The target is a toxin from Hyphomicrobiales.

Target sequence: MDIRWSDEKNDLLKLKFGFGFERIIIALSDGKLLSDRHHVNEERYPHQRQLIIEIEAYAFVVPYVETEDGIFLKTFFPSRKATRDYLKGEAP

Starting nanobody (VHH), numbered sequentially along the chain: QVQLQESGGGLVQAGGSLRLSCAVSGITFSDSVLYWYRQAPGKQRELVAIIFISGGALYADSAKGRFTISRDNTKNTVYLQMDNLKPEDTAVYYCNALFRLRYYWGQGTQVTVSS

The two are predicted to dock like this:
Amino acid sequence: MDIRWSDEKNDLLKLKFGFGFERIIIALSDGKLLSDRHHVNEERYPHQRQLIIEIEAYAFVVPYVETEDGIFLKTFFPSRKATRDYLKGEAP
Amino acid sequence: QVQLQESGGGLVQAGGSLRLSCAVSGITFSDSVLYWYRQAPGKQRELVAIIFISGGALYADSAKGRFTISRDNTKNTVYLQMDNLKPEDTAVYYCNALFRLRYYWGQGTQVTVSS
């Protein structure tokens, strides 16, 4: 029991992107984590962090919080800025 | 110079336990994501566990309930506690760290589980 998410949020993400948090797990297992960083607004969100994950040569930002036994993934979204910052040569 | 040094491997009977350690120097350990991977003969290297900077952990299905990853930021060391070992756990186990967009690998430690 290590990574969790809301099933409702996962369904919404699948509708929007064609995949849900399960794809994030695959990427983590495949060594596609690029960064684990503080939320950009540490003062407002001091307990939230962000995973930056490569999926098909594009960077996704995955906000998460720590749980007792692992992490809880809140959402994910693609980021042009993260793609530039973490993946030289941009997305395909 | 970045160094990841695994230790604690060896030969153990099925059902036994081992604790692997990986001492890390040359990077800021508390700002690193730490991993254990393993590679069995004739197989591709596979993820065993991740410990995030937050301290949260992720486990491969083969490790859940038997293995525990942990970190000690005061000793710059990541651990893998392996319990109820099985012959299929036989592999070279590698420590791996993500720091500032780079992955750093240890040389591996052999774990052999006899029936």
């Amino acid at each position: 029991m290590d990574i969790r998410w809301s099933d409702e949020k996962n369904d919404l993400l699948k509708l929007k992107f064609g995949f849900g948090f399960e794809r994030i797990i695959i990427a983590l297992s495949d060594g596609k984590l690029l960064s684990d960083r503080h939320h950009v607004n540490e003062e407002r969100y001091p307990h939230q962090r962000q995973l930056i994950i490569e999926i098909e040569a594009y960077a996704f930002v995955v906000p998460y919080v720590e749980t007792e036994d692992g992490i809880f993934l809140k959402t994910f979204f693609p980021s042009r800025k993260a793609t530039r910052d973490y993946l030289k040569g941009e997305a395909p | 110079q970045v160094q990841l040094q695994e230790s604690g491997g060896g030969l153990v009977q099925a059902g036994g336990s081992l604790r692997l350690s990986c001492a890390v120097s040359g990077i800021t350990f508390s700002d690193s994501v730490l991993y254990w991977y393993r590679q069995a003969p004739g197989k591709q290297r596979e993820l065993v566990a991740i410990i995030f900077i937050s301290g949260g952990a992720l486990y491969a299905d083969s490790a859940k309930g038997r293995f525990t990853i942990s970190r000690d930021n005061t000793k710059n060391t990541v651990y893998l506690q392996m319990d109820n070992l099985k012959p299929e756990d036989t592999a070279v186990y590698y420590c791996n760290a993500l720091f500032r967009l780079r992955y750093y690998w240890g040389q591996g430690t052999q774990v052999t589980v006899s029936s």

All structures and outcomes here are computed predictions, and none comes from an assay.

## Design 1: Tyr35

Mutating binder Tyr35 to Phe in CDR1 is predicted to be beneficial. Either ring only grazes target Leu33, so local contacts do not explain the gain from removing the hydroxyl. Elsewhere, binder Leu58 gains a contact with target Ile25. This design becomes the parent, the best so far and the basis for further mutation.

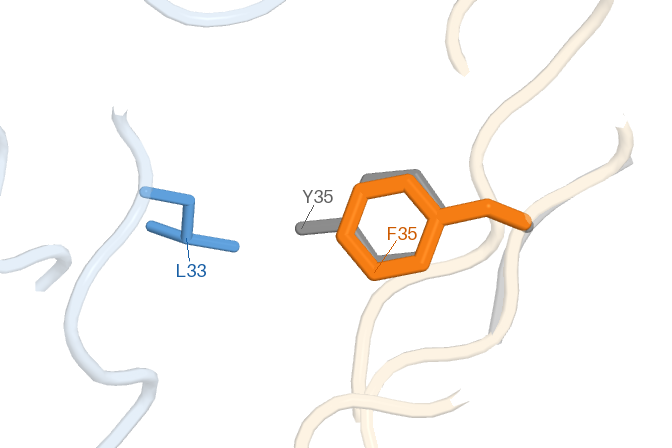
Tyr35 to Phe beside target Leu33, with the old side chain in gray, the new one in orange and the target in blue. In every panel, a dashed line is a polar contact in that particular model; some don't hold up in repeat predictions, and the text doesn't count them.

## Design 2: Tyr103

Tyr103 to His, in the binder's CDR3, is predicted to diminish binding. Both side chains hydrogen-bond to the backbone of target Leu33, so no lost bond accounts for the decline. The shorter imidazole may bond with poorer geometry or fill the site less well. Tyr103 is retained.

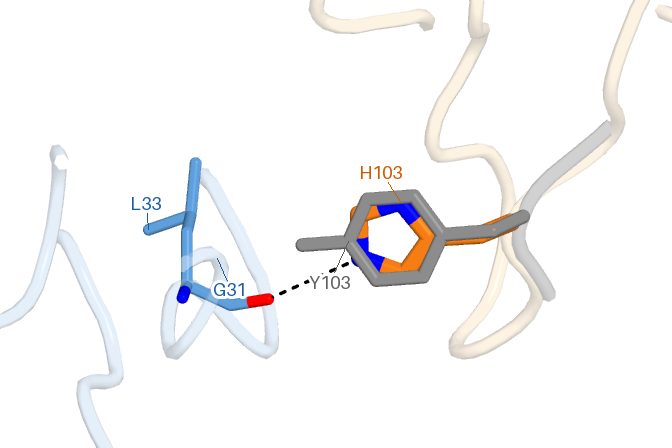
Tyr103 to His, with target Gly31 and Leu33.

## Design 3: Val33

The modelled interface deteriorates sharply when binder Val33, in CDR1, is mutated to Leu. Valine rests against target Leu33 and Asp36, whereas the mutant cannot be placed reliably on the target. The site probably suits a compact, β-branched side chain and lacks room for a longer one. The parent is unchanged.

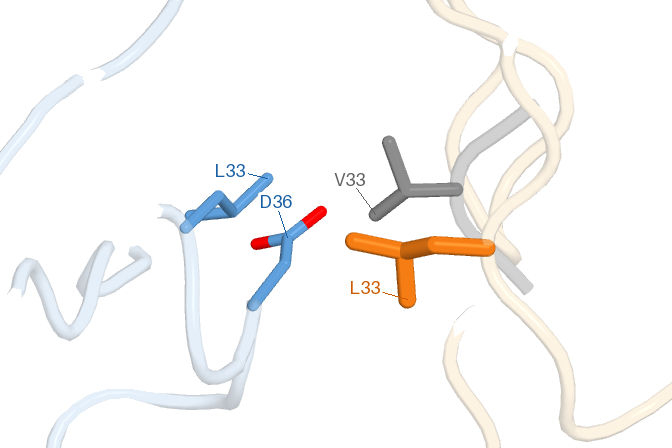
Binder Val33 to Leu, with target Leu33 and Asp36.

## Design 4: Leu58 and Arg100

Together, binder Leu58 to Tyr in CDR2 and Arg100 to Asn in CDR3 are predicted to boost binding. Leu58 lies against target Ile3, Ile25 and Leu28, and tyrosine keeps the isoleucine contacts while giving up Leu28. Neither residue at position 100 touches the target consistently. The broad ring may suit this aliphatic patch, or removing the arginine's charge may help indirectly, but the effects cannot be separated. Both mutations are carried forward.

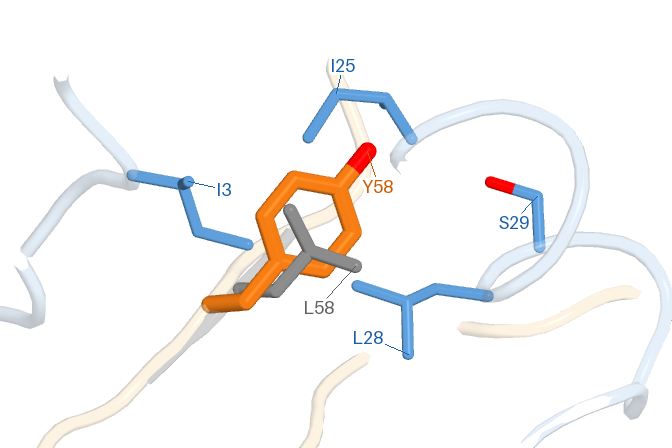
Leu58 to Tyr, with target Ile3, Ile25, Leu28 and Ser29.

## Design 5: Tyr103

Binder Tyr103 to Phe is predicted to be highly deleterious. Without its hydroxyl, the ring loses the hydrogen bond to the backbone of target Leu33 and merely brushes that residue and Gly31. Because the side chains are otherwise identical, this bond appears to be an important anchor. The mutation is discarded.

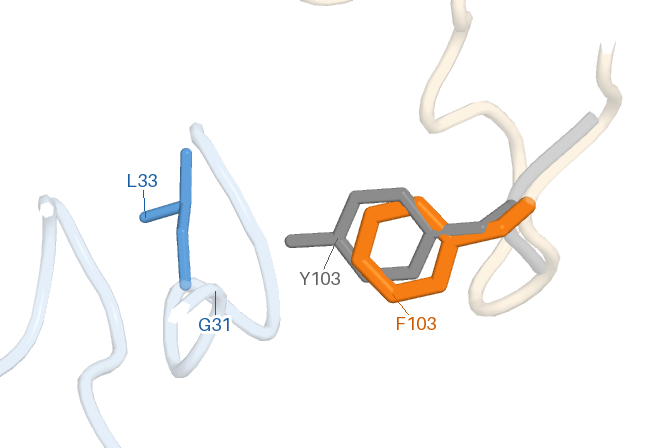
Tyr103 to Phe, with target Gly31 and Leu33.

## Design 6: Tyr103

Changing binder Tyr103 to Met is predicted to diminish binding greatly. The bond to the backbone of target Leu33 disappears, and methionine finds no lasting contact in its place. A flexible hydrophobic chain seems a poor substitute for a hydrogen-bond donor held on a rigid ring. Tyrosine stays.

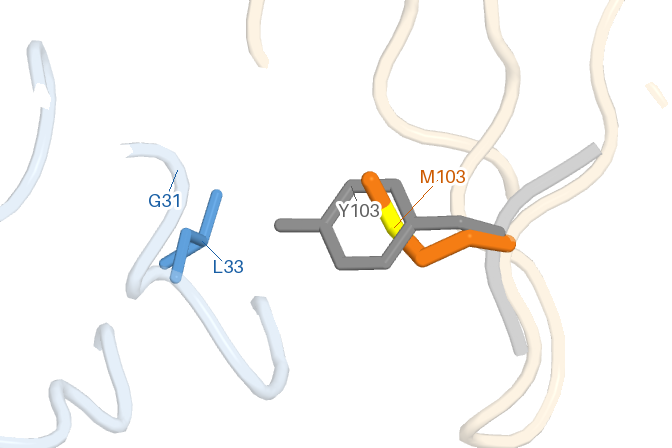
Tyr103 to Met, with target Gly31 and Leu33.

## Design 7: Tyr58 and Tyr103

Combining binder Tyr58 to Asp with Tyr103 to Phe is predicted to be severely damaging. In the parent, Tyr58 meets target Ile3 and Ile25 and Tyr103 bonds to target Leu33, but the mutant has no well-defined binding mode. A carboxylate should suit the isoleucines poorly. However, Phe103 alone is already very costly, so the aspartate's share is unknown. Neither mutation is kept.

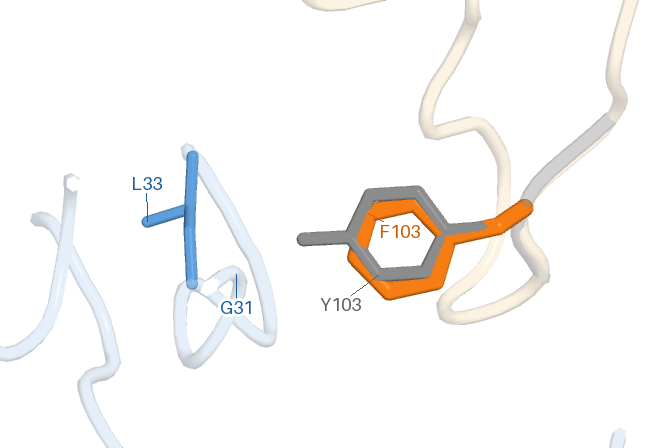
Tyr103 to Phe, superimposed on the parent's pose, with target Gly31 and Leu33.

## Design 8: Tyr58 and Leu98

With binder Tyr58 to Lys and, in CDR3, Leu98 to Ile, the modelled interface deteriorates markedly. The parent's Leu98 sits against target Leu33 and Leu34, while the mutant's placement is too uncertain to assign contacts. Lysine would bring a charge to target Ile3 and Ile25, and isoleucine's branching nearer the backbone could disturb the fit at position 98. Either or both may be responsible, and the parent stands.

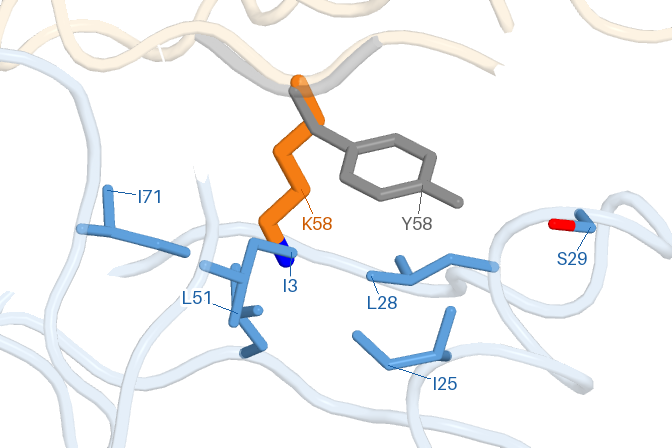
Tyr58 to Lys, superimposed on the parent's pose, with target residues including Ile3, Ile25 and Leu28.

## Design 9: Ser54 and Leu98

Binder Ser54 to Arg in CDR2, paired with Leu98 to Lys, is predicted to be strongly deleterious. Serine contacts target Tyr64 and Glu66. Arginine keeps Glu66 but trades Tyr64 for target Arg49, bringing like charges together. Lys98 holds target Leu34 but loses Leu33.

Repulsion and poorer hydrophobic packing are both plausible causes. New contacts from binder Phe52 to target Ile3 and from binder Tyr103 to target Gly31 do not compensate, and the pair is dropped.

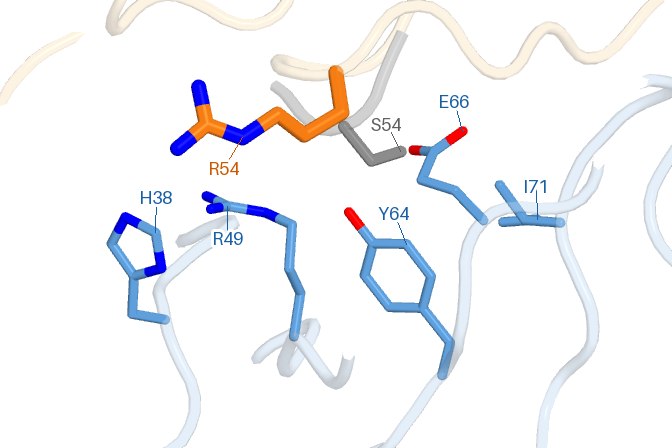
Ser54 to Arg, with target His38, Arg49, Tyr64, Glu66 and Ile71.

## Design 10: Phe52

Phe52 to Arg, in the binder's CDR2, is predicted to diminish binding drastically. The phenyl ring nestles among target Leu28, Leu51 and Ile71, whereas arginine yields no dependable model of the complex. Burying a charge in this nonpolar cluster is probably too costly. Phe52 remains.

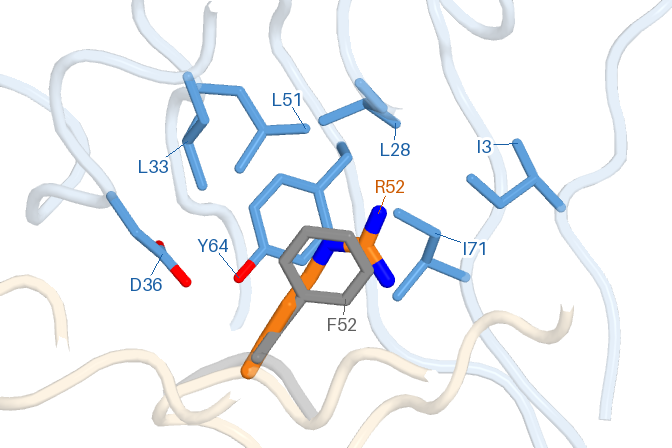
Phe52 to Arg, superimposed on the parent's pose, with target residues including Leu28, Leu51 and Ile71.

## Design 11: Ile50 and Asn100

Mutating binder Ile50 to Tyr in CDR2 along with Asn100 to Phe is predicted to be very damaging. Ile50 touches target Leu28 and Asn100 has no regular partner, but the mutant's orientation is unresolved. Crowding by the larger ring at position 50 is plausible, although an effect of Phe100 on CDR3 cannot be excluded. Neither is adopted.

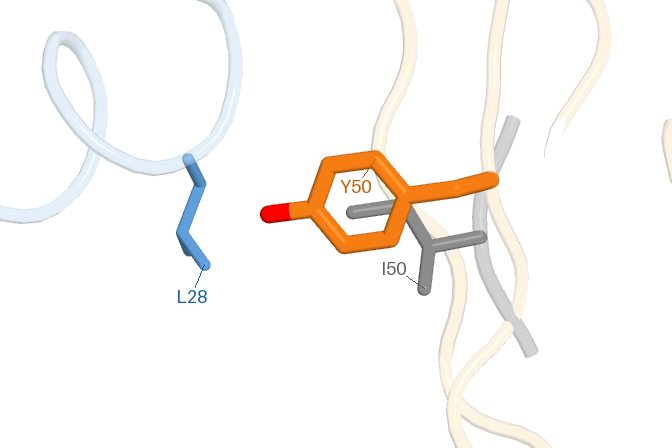
Ile50 to Tyr, with target Leu28.

## Design 12: Gly56

The modelled interface deteriorates with Gly56 to Ser in the binder's CDR2. Glycine makes only glancing contact with target Glu66, Gly70 and Ile71. In the mutant, binder Ser56 and Ser54 both hydrogen-bond to Glu66, and binder Ala57 reaches target Met1, but Ser54 loses target Tyr64. The new bonds may not repay that loss, or the loop may need glycine's conformational freedom. Gly56 is kept.

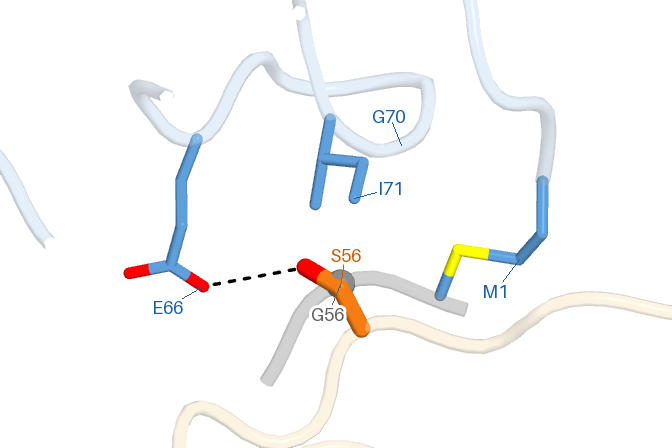
Gly56 to Ser, with target Met1, Glu66, Gly70 and Ile71.

## Design 13: Tyr59

Tyr59 to Met, in the binder's CDR2, is predicted to be advantageous. The parent's tyrosine has no persistent target contact, whereas methionine settles against target Met1, perhaps because its flexible, nonpolar chain adapts to the terminus. Binder Ala57 also meets Met1, binder Phe52 gains target Ile3, and binder Ser54 hydrogen-bonds to target Tyr64, although binder Tyr58 releases target Ile25. The benefit may therefore be spread across the loop. Met59 joins the parent.

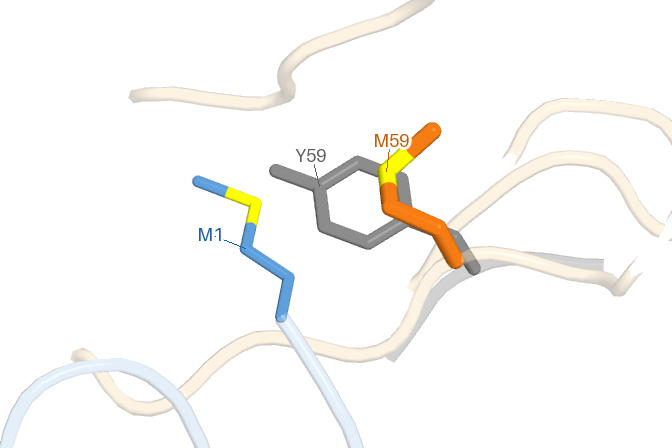
Tyr59 to Met, with target Met1.

## Design 14: Ile53

Shortening binder Ile53 to Val in CDR2 is predicted to be neutral. Both residues lie against target Asp36 and Arg49 and bond to Asp36 through their own backbone, so isoleucine's extra carbon appears dispensable. With no clear gain, the parent keeps Ile53.

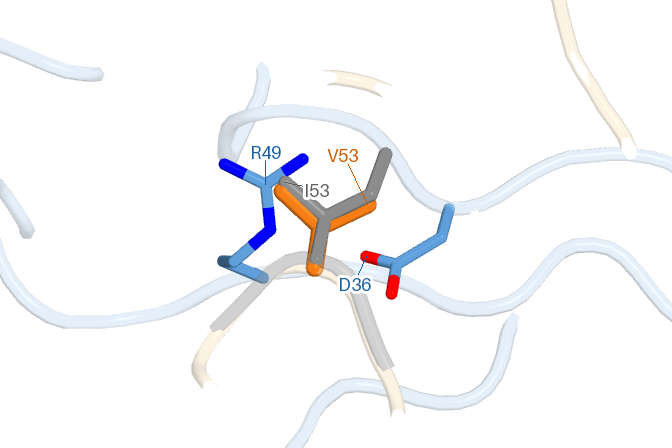
Ile53 to Val, with target Asp36 and Arg49.

## Design 15: Ile53

Binder Ile53 to Gln is predicted to be deleterious. Glutamine preserves the backbone bond to target Asp36 and the packing against Asp36 and Arg49, and even adds a hydrogen bond to Arg49, so the contacts do not explain the result. Given that valine is tolerated, a β-branched, nonpolar residue may support the loop better. The mutation is not retained.

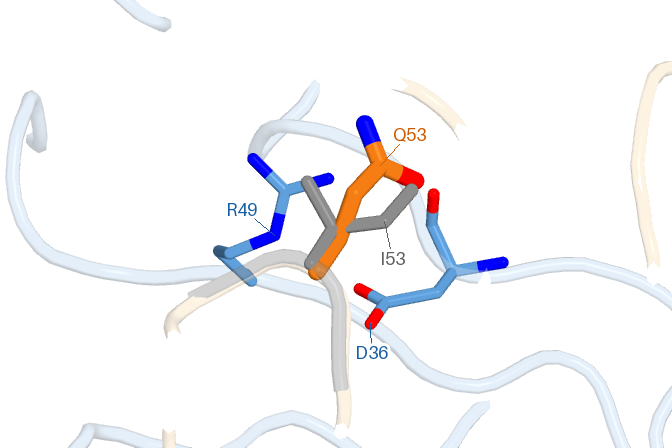
Ile53 to Gln, with target Asp36 and Arg49.

## Design 16: Phe52

On mutation of binder Phe52 to Leu, the modelled interface deteriorates steeply. Leucine keeps target Leu51 and Ile71 and picks up Tyr64, but no longer reaches Ile3 or Leu28. Binder Tyr58 regains target Ile25. However, binder Ser54 and Thr68 lose their packing against target Tyr64 and Met1, respectively, and the backbone bond between binder Ala57 and target Asp2 disappears. Hydrophobicity alone seems insufficient without the ring's breadth, and Phe52 stays.

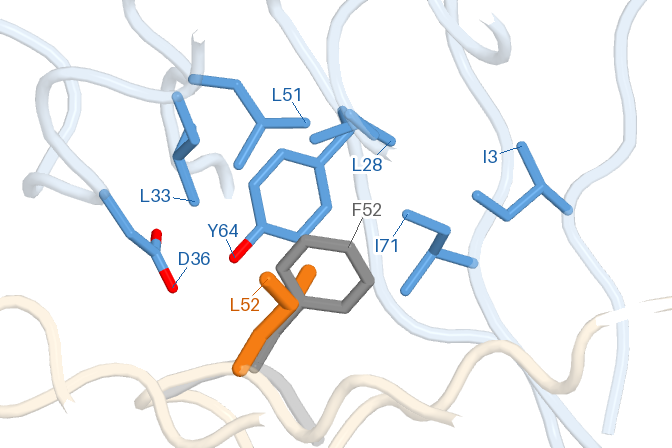
Phe52 to Leu, with target residues including Ile3, Leu28, Leu51, Tyr64 and Ile71.

## Final design and target preferences

Design 13 is the best overall, with a modelled interface greatly improved over the start. It carries Tyr35 to Phe, Leu58 to Tyr, Tyr59 to Met and Arg100 to Asn.

Final sequence: QVQLQESGGGLVQAGGSLRLSCAVSGITFSDSVLFWYRQAPGKQRELVAIIFISGGAYMADSAKGRFTISRDNTKNTVYLQMDNLKPEDTAVYYCNALFNLRYYWGQGTQVTVSS

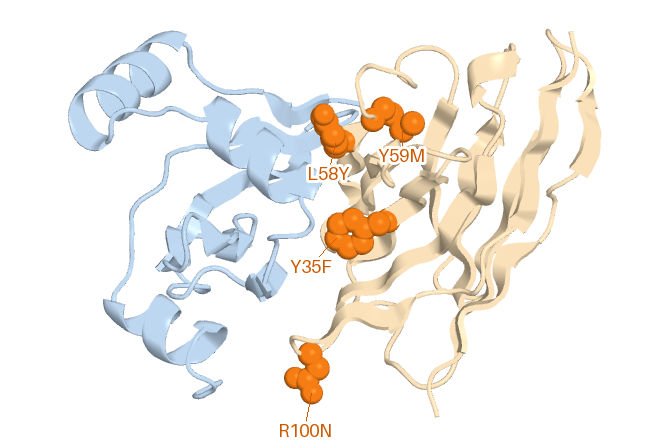
The final complex, with the target in pale blue, the binder in pale orange and side chains that differ from the start as orange spheres.

The final interface is predicted with confidence and relies heavily on CDR2. The predictions favor a broad, nonpolar ring at binder position 52, where Phe spans target Ile3, Leu28, Leu51 and Ile71. Around it, they favor Ile or Val at 53 against target Asp36 and Arg49, Gly at 56, and Met at 59 against target Met1. Binder Ala57 and Thr68 also engage the target's N-terminus, where binder Lys64 forms a salt bridge with target Asp2.

Around target Leu33, the predictions favor a binder with compact Val33, Phe over Tyr at 35, and especially Tyr103, whose hydroxyl reaches the target backbone. They also support nonpolar Ile50 and Leu98, small polar Ser54 and aromatic Tyr58 in the binder, though only through paired mutations.

The models argue against placing charges on the hydrophobic patches or a positive charge near target Arg49. In the binder, they also disfavor lengthening Val33, shrinking Phe52, removing the Tyr103 hydroxyl, and adding polar side chains at 53 or 56 merely to gain hydrogen bonds.